Scientist: These are the two sequences we start from, each numbered straight along its own chain, so the nanobody positions are not in an antibody numbering scheme. The target is a 2Fe-2S iron-sulfur cluster binding domain-containing protein from a Bdellovibrionales bacterium, possibly just one domain of it.
Target sequence: MRDKVWVGEATGEKQDCETLTAVINGEKTSIPYDGKSSVLEAFISKGVDAPYSCQSGSCMACLGKVTQGKVYMDELYILSEDNVKAGECLTCQSFPAAKEVVINYDEV
Starting nanobody: QVQLQESGGGLVQAGGSLRLSCAASGNTSSINLYGWYRQAPGKEREFVAAISKRGTTYYADSVKGRFTISRDNAKNTVYLQMNSLKPEDTAVYYCASLRQMYWGQGTQVTVSS

Co-folded model of the target and the binder:
């Protein structure tokens, strides 16, 4: 039994995500969420130019900050608890868990 | 384009310290994350540490508590202070801009027992 690593708003129940929004270079792009993809996979599948480079599955290229809603990861990976408290997540390993989730790639 | 130049590598005895520097030049204003990777012979390149432009730091578990990353924004320079070095830390250390994937040429760090 392993606890998930929750990132973002501490209050509220886990909810099925409807809308996932990326903020990249100051520009917001919202997509409908498919219910199963990681945050990064969801953005890529809809043509959002979200950053990634994962050469070993342990890269920082997909780092983002949850500014609305919440996500979860199976573990911390290369992040610290302090990074998570600040709202940071690895979007390639993160799954949205609120009705609306906003990931800001500029605020990291 | 961005150019990254590492310095500060060398030979050091186990338990010793080194400080690596990475000078960045060119169009550096777009870079959010700088970091260090390392590659030992015959192994894949692995993440060591990163620092954001806001000063948030990130470390691989294998170096936490021993390495400290920092940056000087006025000089466009990133530093890696490596303490309590072990033979396992022997590698070529590369400075990188982590989202744009610009890489330096690397600096050799060798830790003898």
């Amino acid at each position: 039994m392993r606890d998930k690593v929750w990132v973002g708003e501490a209050t509220g129940e886990k909810q099925d995500c409807e809308t996932l929004t990326a903020v990249i270079n100051g520009e917001k792009t919202s997509i409908p969420y498919d219910g199963k993809s990681s945050v990064l996979e969801a953005f890529i599948s809809k043509g959002v130019d979200a950053p990634y480079s994962c050469q070993s599955g342990s890269c920082m290229a997909c780092l983002g900050k949850v500014t609305q809603g919440k996500v979860y990861m199976d573990e911390l990976y290369i992040l610290s608890e302090d990074n998570v408290k600040a709202g940071e997540c690895l979007t390639c390993q993160s799954f949205p868990a609120a009705k609306e989730v906003v990931i800001n790639y500029d605020e990291v | 384009q961005v150019q990254l130049q590492e310095s500060g590598g060398g030979l050091v005895q186990a338990g010793g310290s080194l400080r690596l520097s990475c000078a960045a030049s060119g169009n550096t204003s777009s870079i959010n994350l700088y970091g260090w990777y390392r590659q030992a012979p015959g192994k894949e390149r692995e993440f060591v540490a990163a620092i954001s432009k806001r000063g948030t730091t990130y470390y691989a578990d294998s170096v936490k508590g021993r390495f400290t990353i920092s940056r000087d924004n006025a000089k466009n320079t990133v530093y890696l202070q490596m303490n309590s070095l072990k033979p396992e830390d022997t590698a070529v250390y590369y400075c990188a801009s982590l989202r744009q994937m610009y890489w330096g040429q690397g600096t050799q760090v060798t830790v003898s027992s």
Where does the nanobody sit?

Colleague: On a patch with a greasy middle and a charged rim. Target residues M60, L63, I78 and L79 offer apolar surface, with D82, N83 and E88 to one side and the Y105 to V108 stretch near another. In the binder, L33 in CDR1 touches L63, framework F47 covers M60 and I78, and L98 in CDR3 meets M60. Y58 in CDR2 spans M60, L63, L79, N83 and E88, with a hydrogen bond to E88. The side chain of R54 bonds to the backbone of E107, and that of R99 to the backbone of L63 and Y105. All of this is computed: the structures are models, and each verdict on binding is a model's estimate of the interface, not a measurement.

Scientist: The first change is L33I, in CDR1. What does it do?

Colleague: The modelled interface holds level, so the starting sequence remains the working design. L33 rests on target L63; I33 does too, and adds V108. The swap keeps size and greasiness nearly constant, which probably explains the small effect.

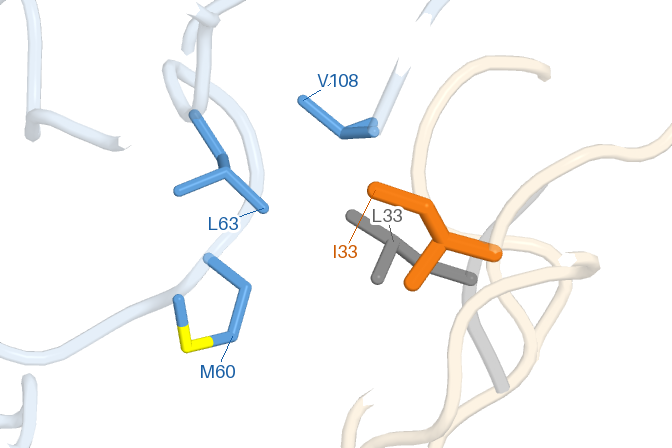
Close-up of L33I, with the old side chain in gray, the new one in orange and target residues M60, L63 and V108 in blue. Here and below, any dashes link polar atoms that lie close in one sampled model; some don't hold up in repeat predictions, and the text doesn't count them.

Scientist: Next, K53S and T57S together, both in CDR2?

Colleague: No real difference is predicted, and the pair is not carried forward. K53 has no lasting contact with the target, and S53 only grazes V108. Position 57 touches N83 lightly before and after. Elsewhere, N32 gains hydrogen bonds to the backbone of Y105 and D106, while M101 loses S53 and R54 comes near K65, a like charge. Both changed residues sit at the margin, which likely limits their influence.

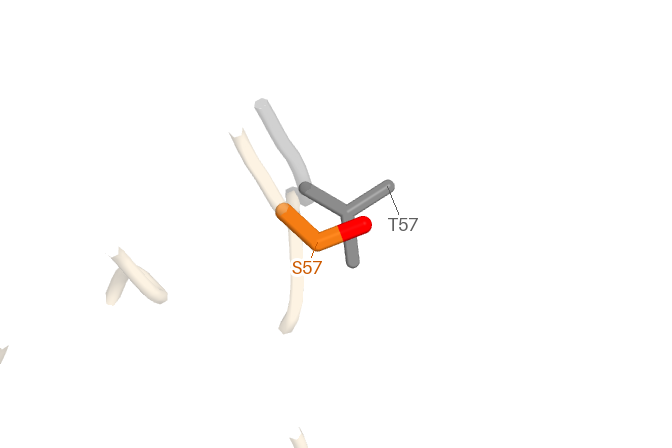
Close-up of T57S, with no target residue close enough to be drawn.

Scientist: Then Y58P, which replaces the large CDR2 aromatic with proline?

Colleague: Binding is predicted to be about as good as before, and the working design stays put. That is surprising on contacts alone. Y58 reaches across M60, L63, L79, N83 and E88, whereas P58 touches only M60 and I78, and F47 lets go of both M60 and I78. But the whole pose shifts: L33 moves from L63 to M60 and A61, and N32 bonds to the backbone of D106. Those new contacts may offset the lost ones.

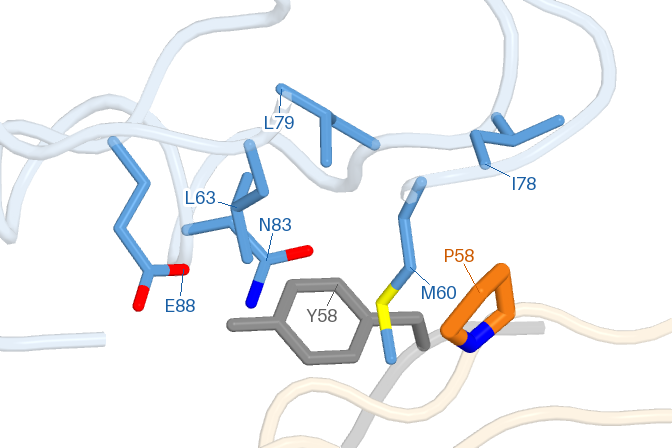
Close-up of Y58P, with target residues M60, L63, I78, L79, N83 and E88.

Scientist: What about T57S by itself?

Colleague: Again the modelled interface is essentially unchanged, and the change is not kept. T57 has only a light touch on N83, and S57 has no lasting contact. N32 gains a bond to the backbone of Y105, and L33 and A50 now reach M60. Losing one methyl group at the edge probably matters little.

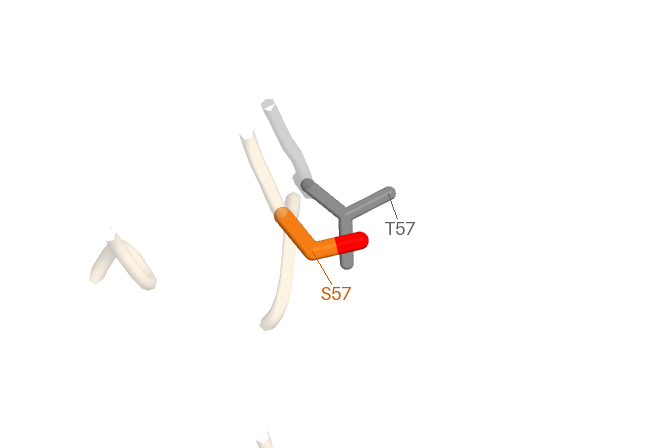
Close-up of T57S, with no target residue close enough to be drawn.

Scientist: Now T56L, also in CDR2?

Colleague: This one is predicted to impair binding, so it is dropped. T56 lightly touches N83 and E88. With L56 the model gives no dependable placement, so there are no new contacts to read. Leucine is bulkier and less polar than threonine, and either trait could be the problem.

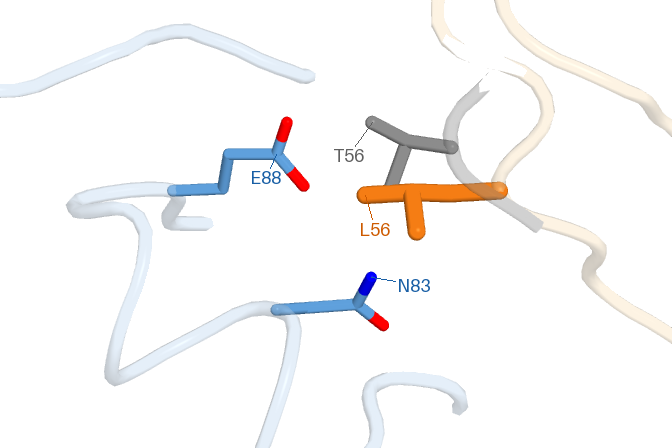
Close-up of T56L, with target residues N83 and E88.

Scientist: Next come N32L in CDR1 and Y58N in CDR2, made together?

Colleague: The modelled interface improves, and the pair is carried into the working design. N32 only skims Y105, D106 and V108, while L32 settles against D106. At 58, the tyrosine's broad contact and its bond to E88 give way to an asparagine that touches M60 and whose side chain bonds to N83 and to the backbone of I78. F47 also gains C59, A50 gains M60, and M101 loses S53. Asparagine's compact polar group seems to suit that spot, but the pair came together, so neither change can claim the gain.

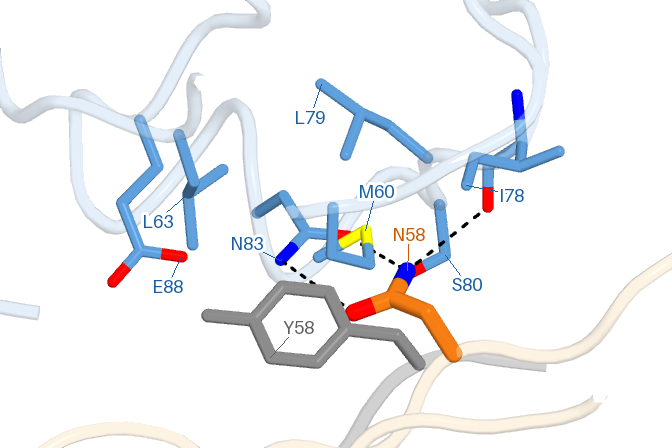
Close-up of Y58N, with target residues M60, L63, I78, L79, S80, N83 and E88.

Scientist: From that new working design, L33G and A50I?

Colleague: Binding is predicted to be much weaker, and the pair is rejected. L33 now lies against L63 and V108, and A50 against M60. The model cannot place the double variant reliably, so its contacts are unknown. Glycine removes apolar contact and isoleucine adds bulk; either could be to blame, and this design cannot say which.

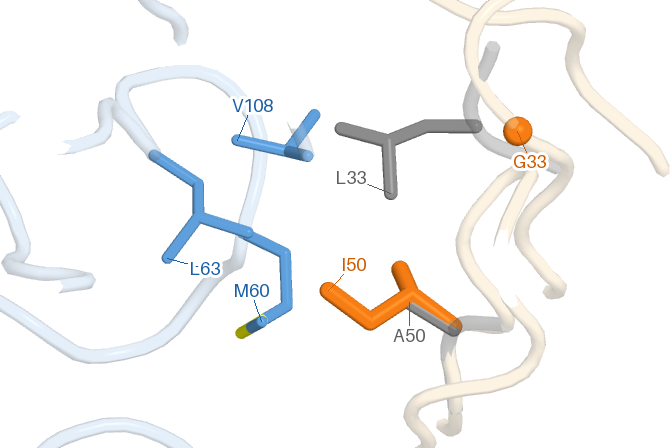
Close-up of L33G and A50I, laid onto the earlier design's pose, with target residues M60, L63 and V108.

Scientist: And L33I with R99Y, the second of these in CDR3?

Colleague: The modelled interface deteriorates badly, and the working design is unchanged. R99 touches P51, and its side chain bonds to the backbone of A61, L63 and Y105. Once more the variant has no trustworthy pose. L33I alone was neutral in the starting sequence, so suspicion falls on R99Y: tyrosine lacks arginine's positive charge and much of its bonding capacity. The background has changed since then, though, so that is only an inference.

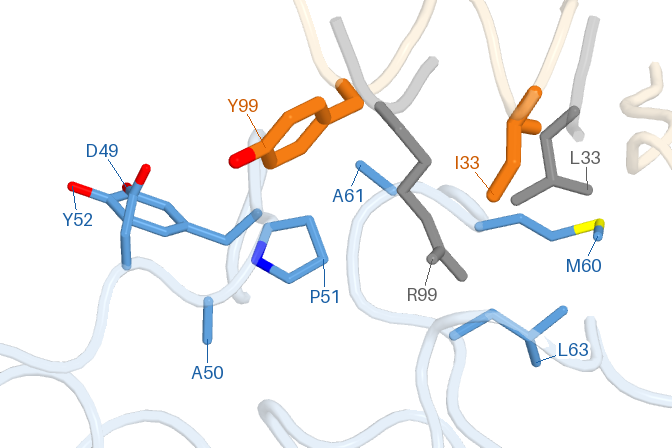
Close-up of L33I and R99Y, with target residues D49, A50, P51, Y52, M60, A61 and L63.

Scientist: Then S52W in CDR2 with R99G in CDR3?

Colleague: A large loss is predicted here, and neither change is kept. S52 only brushes V108, while R99 holds the same bonds to A61, L63 and Y105. No reliable pose comes back. Glycine has no side chain to make those bonds, and tryptophan brings a great deal of bulk, so the damage could come from either.

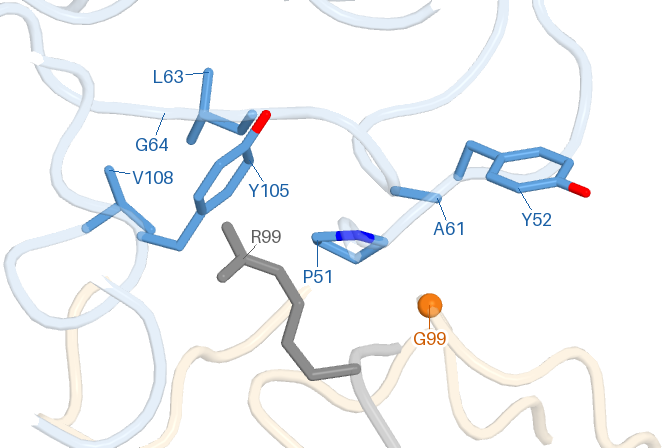
Close-up of R99G, with target residues P51, Y52, A61, L63, G64, Y105 and V108.

Scientist: Back to position 56, this time with T56I?

Colleague: The change is predicted to improve binding, and it joins the working design. T56 lightly touches N83 and E88; I56 makes firmer contact with D82. L32 also gains V108, though R54 now sits near the like-charged K65. Isoleucine's extra apolar surface probably helps. T56L fared differently, but it was tried alongside Y58 rather than N58, so side-chain shape and background cannot be separated.

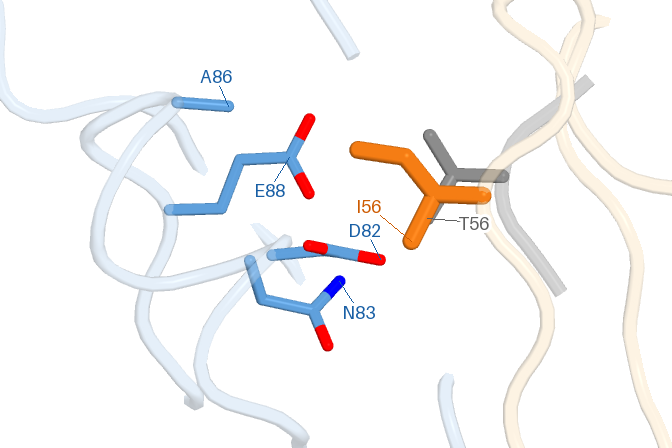
Close-up of T56I, with target residues D82, N83, A86 and E88.

Scientist: What happens with N58R?

Colleague: The modelled interface suffers heavily, so N58 stays. The asparagine touches M60 and bonds to N83 and the backbone of I78. For R58 there is no pose to rely on. Arginine is much longer and carries a charge, which probably fits poorly where a short neutral side chain sits.

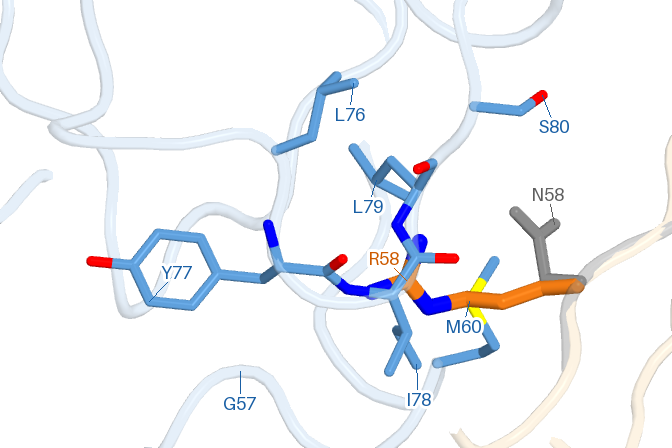
Close-up of N58R, laid onto the earlier design's pose, with target residues G57, M60, L76, Y77, I78, L79 and S80.

Scientist: Next, L98I in CDR3?

Colleague: An improvement is predicted, and I98 is carried forward. L98 rests on M60; I98 keeps that contact and adds A61. The two side chains are equally greasy and equal in size, so the difference is probably one of shape.

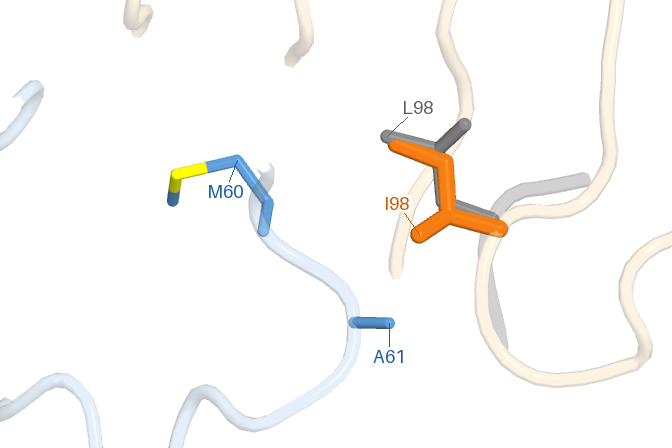
Close-up of L98I, with target residues M60 and A61.

Scientist: And N58S?

Colleague: Binding is predicted to fall sharply, and the change is discarded. The contacts do not show why: S58 still touches M60 and still bonds to N83 and the backbone of I78, and R99 even gains A61. All one can say is that the model strongly prefers asparagine to serine here.

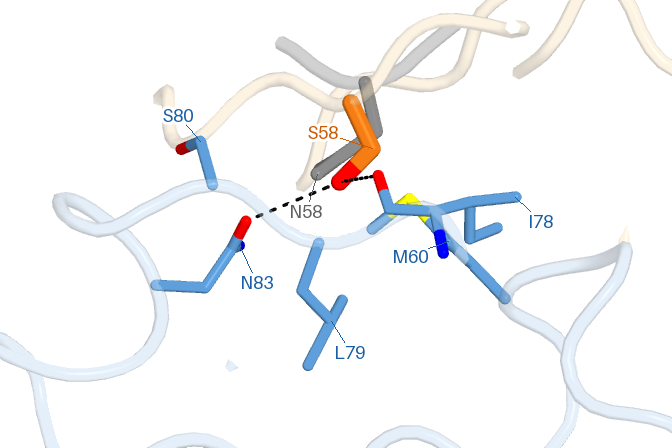
Close-up of N58S, with target residues M60, I78, L79, S80 and N83.

Scientist: Position 50 in CDR2 is next, with A50L?

Colleague: The modelled interface deteriorates, and A50 remains. Alanine and leucine both touch M60, but with leucine L33 loses L63, and F47 loses C59 and M60. The larger side chain probably pushes its neighbours off the surface.

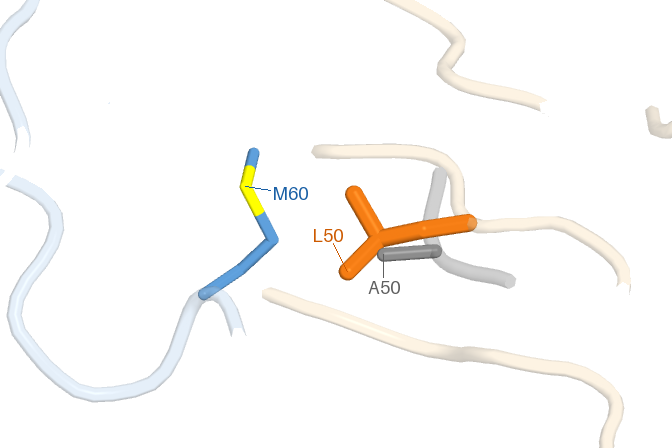
Close-up of A50L, with target residue M60.

Scientist: Does T57S behave differently in this background?

Colleague: It makes no appreciable difference, and the working design keeps T57. The threonine grazes S80, and the serine has no lasting contact. As in the earlier backgrounds, the position probably lies too far out to matter much.

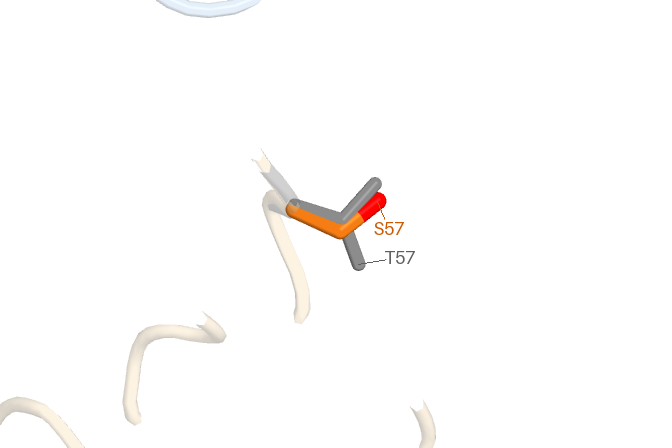
Close-up of T57S, with no target residue close enough to be drawn.

Scientist: What about I56T, which restores the original residue?

Colleague: It is predicted to impair binding severely, so I56 stays. The contact with D82 disappears, leaving light touches on N83 and E88. This mirrors the gain from T56I and suggests that the apolar bulk is worth having.

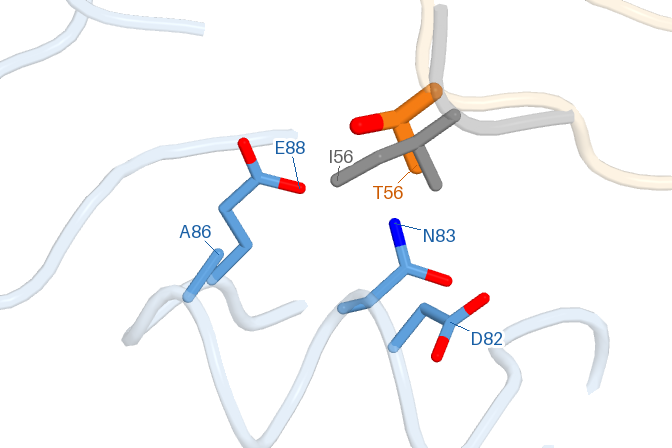
Close-up of I56T, with target residues D82, N83, A86 and E88.

Scientist: And L33G, now without a change at position 50?

Colleague: The modelled interface improves greatly, and G33 enters the working design. On paper much is lost: the leucine's contacts with L63 and V108, L32's with D106, A50's with M60 and I98's with A61. In return, Q100 in CDR3 bonds to S53 and touches A61. Removing the bulk at 33 may let CDR3 settle better, but the contacts alone don't account for so large a gain.

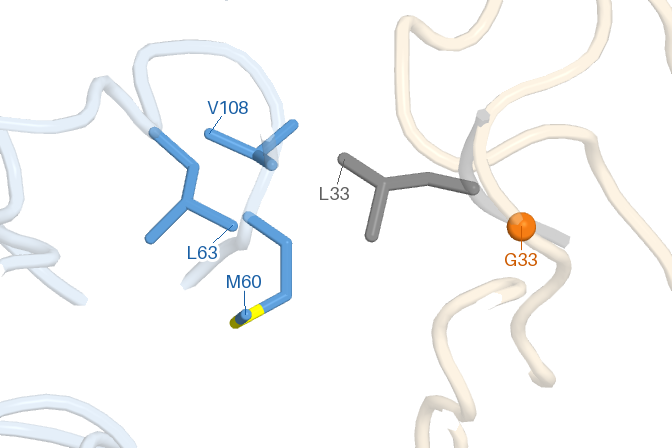
Close-up of L33G, with target residues M60, L63 and V108.

Scientist: So which design is the best overall?

Colleague: This last one, which combines N32L, L33G, T56I, Y58N and L98I. It is predicted to bind far better than the starting nanobody, with a confidently modelled interface.
Final nanobody: QVQLQESGGGLVQAGGSLRLSCAASGNTSSILGYGWYRQAPGKEREFVAAISKRGITNYADSVKGRFTISRDNAKNTVYLQMNSLKPEDTAVYYCASIRQMYWGQGTQVTVSS

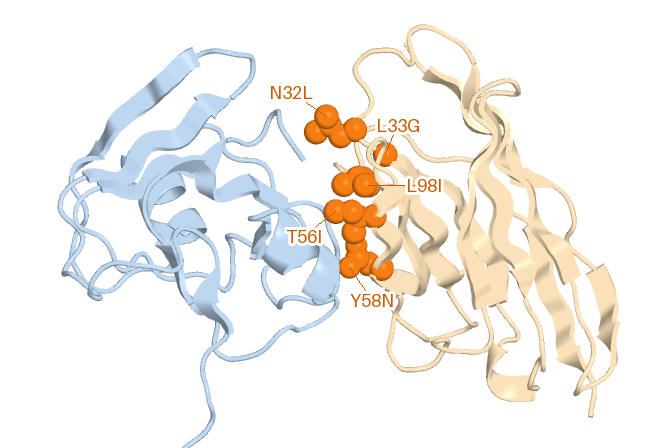
The whole final complex, with the target in pale blue, the binder in pale orange and the side chains that differ from the start as orange spheres.

Scientist: What does this target want from a binder, then?

Colleague: The predictions favor apolar side chains over the greasy centre: F47 on C59, M60 and I78, and I98 on M60. At 56 they favor isoleucine, beside D82, over threonine. At 58 they favor asparagine, a short neutral side chain that can bond to N83 and the backbone of I78; arginine and serine both fare much worse there. R99 looks worth keeping for its bonds to the backbone of A61, L63 and Y105, though both of its replacements came with a second change. R54 is never varied, but in the final model it pairs with E88 and bonds to the backbone of E107, which suits a positive charge despite K65 nearby.

Scientist: And what should be avoided?

Colleague: Bulk at position 50: leucine is predicted to hurt, and isoleucine appears only in a pair that fails. Position 33 depends on context, since glycine does poorly alongside A50I but very well alone in the later background. L32 touches V108 in the final model, yet its own share of the gain was never isolated. T57S changes little wherever it is tried, so that position offers little leverage.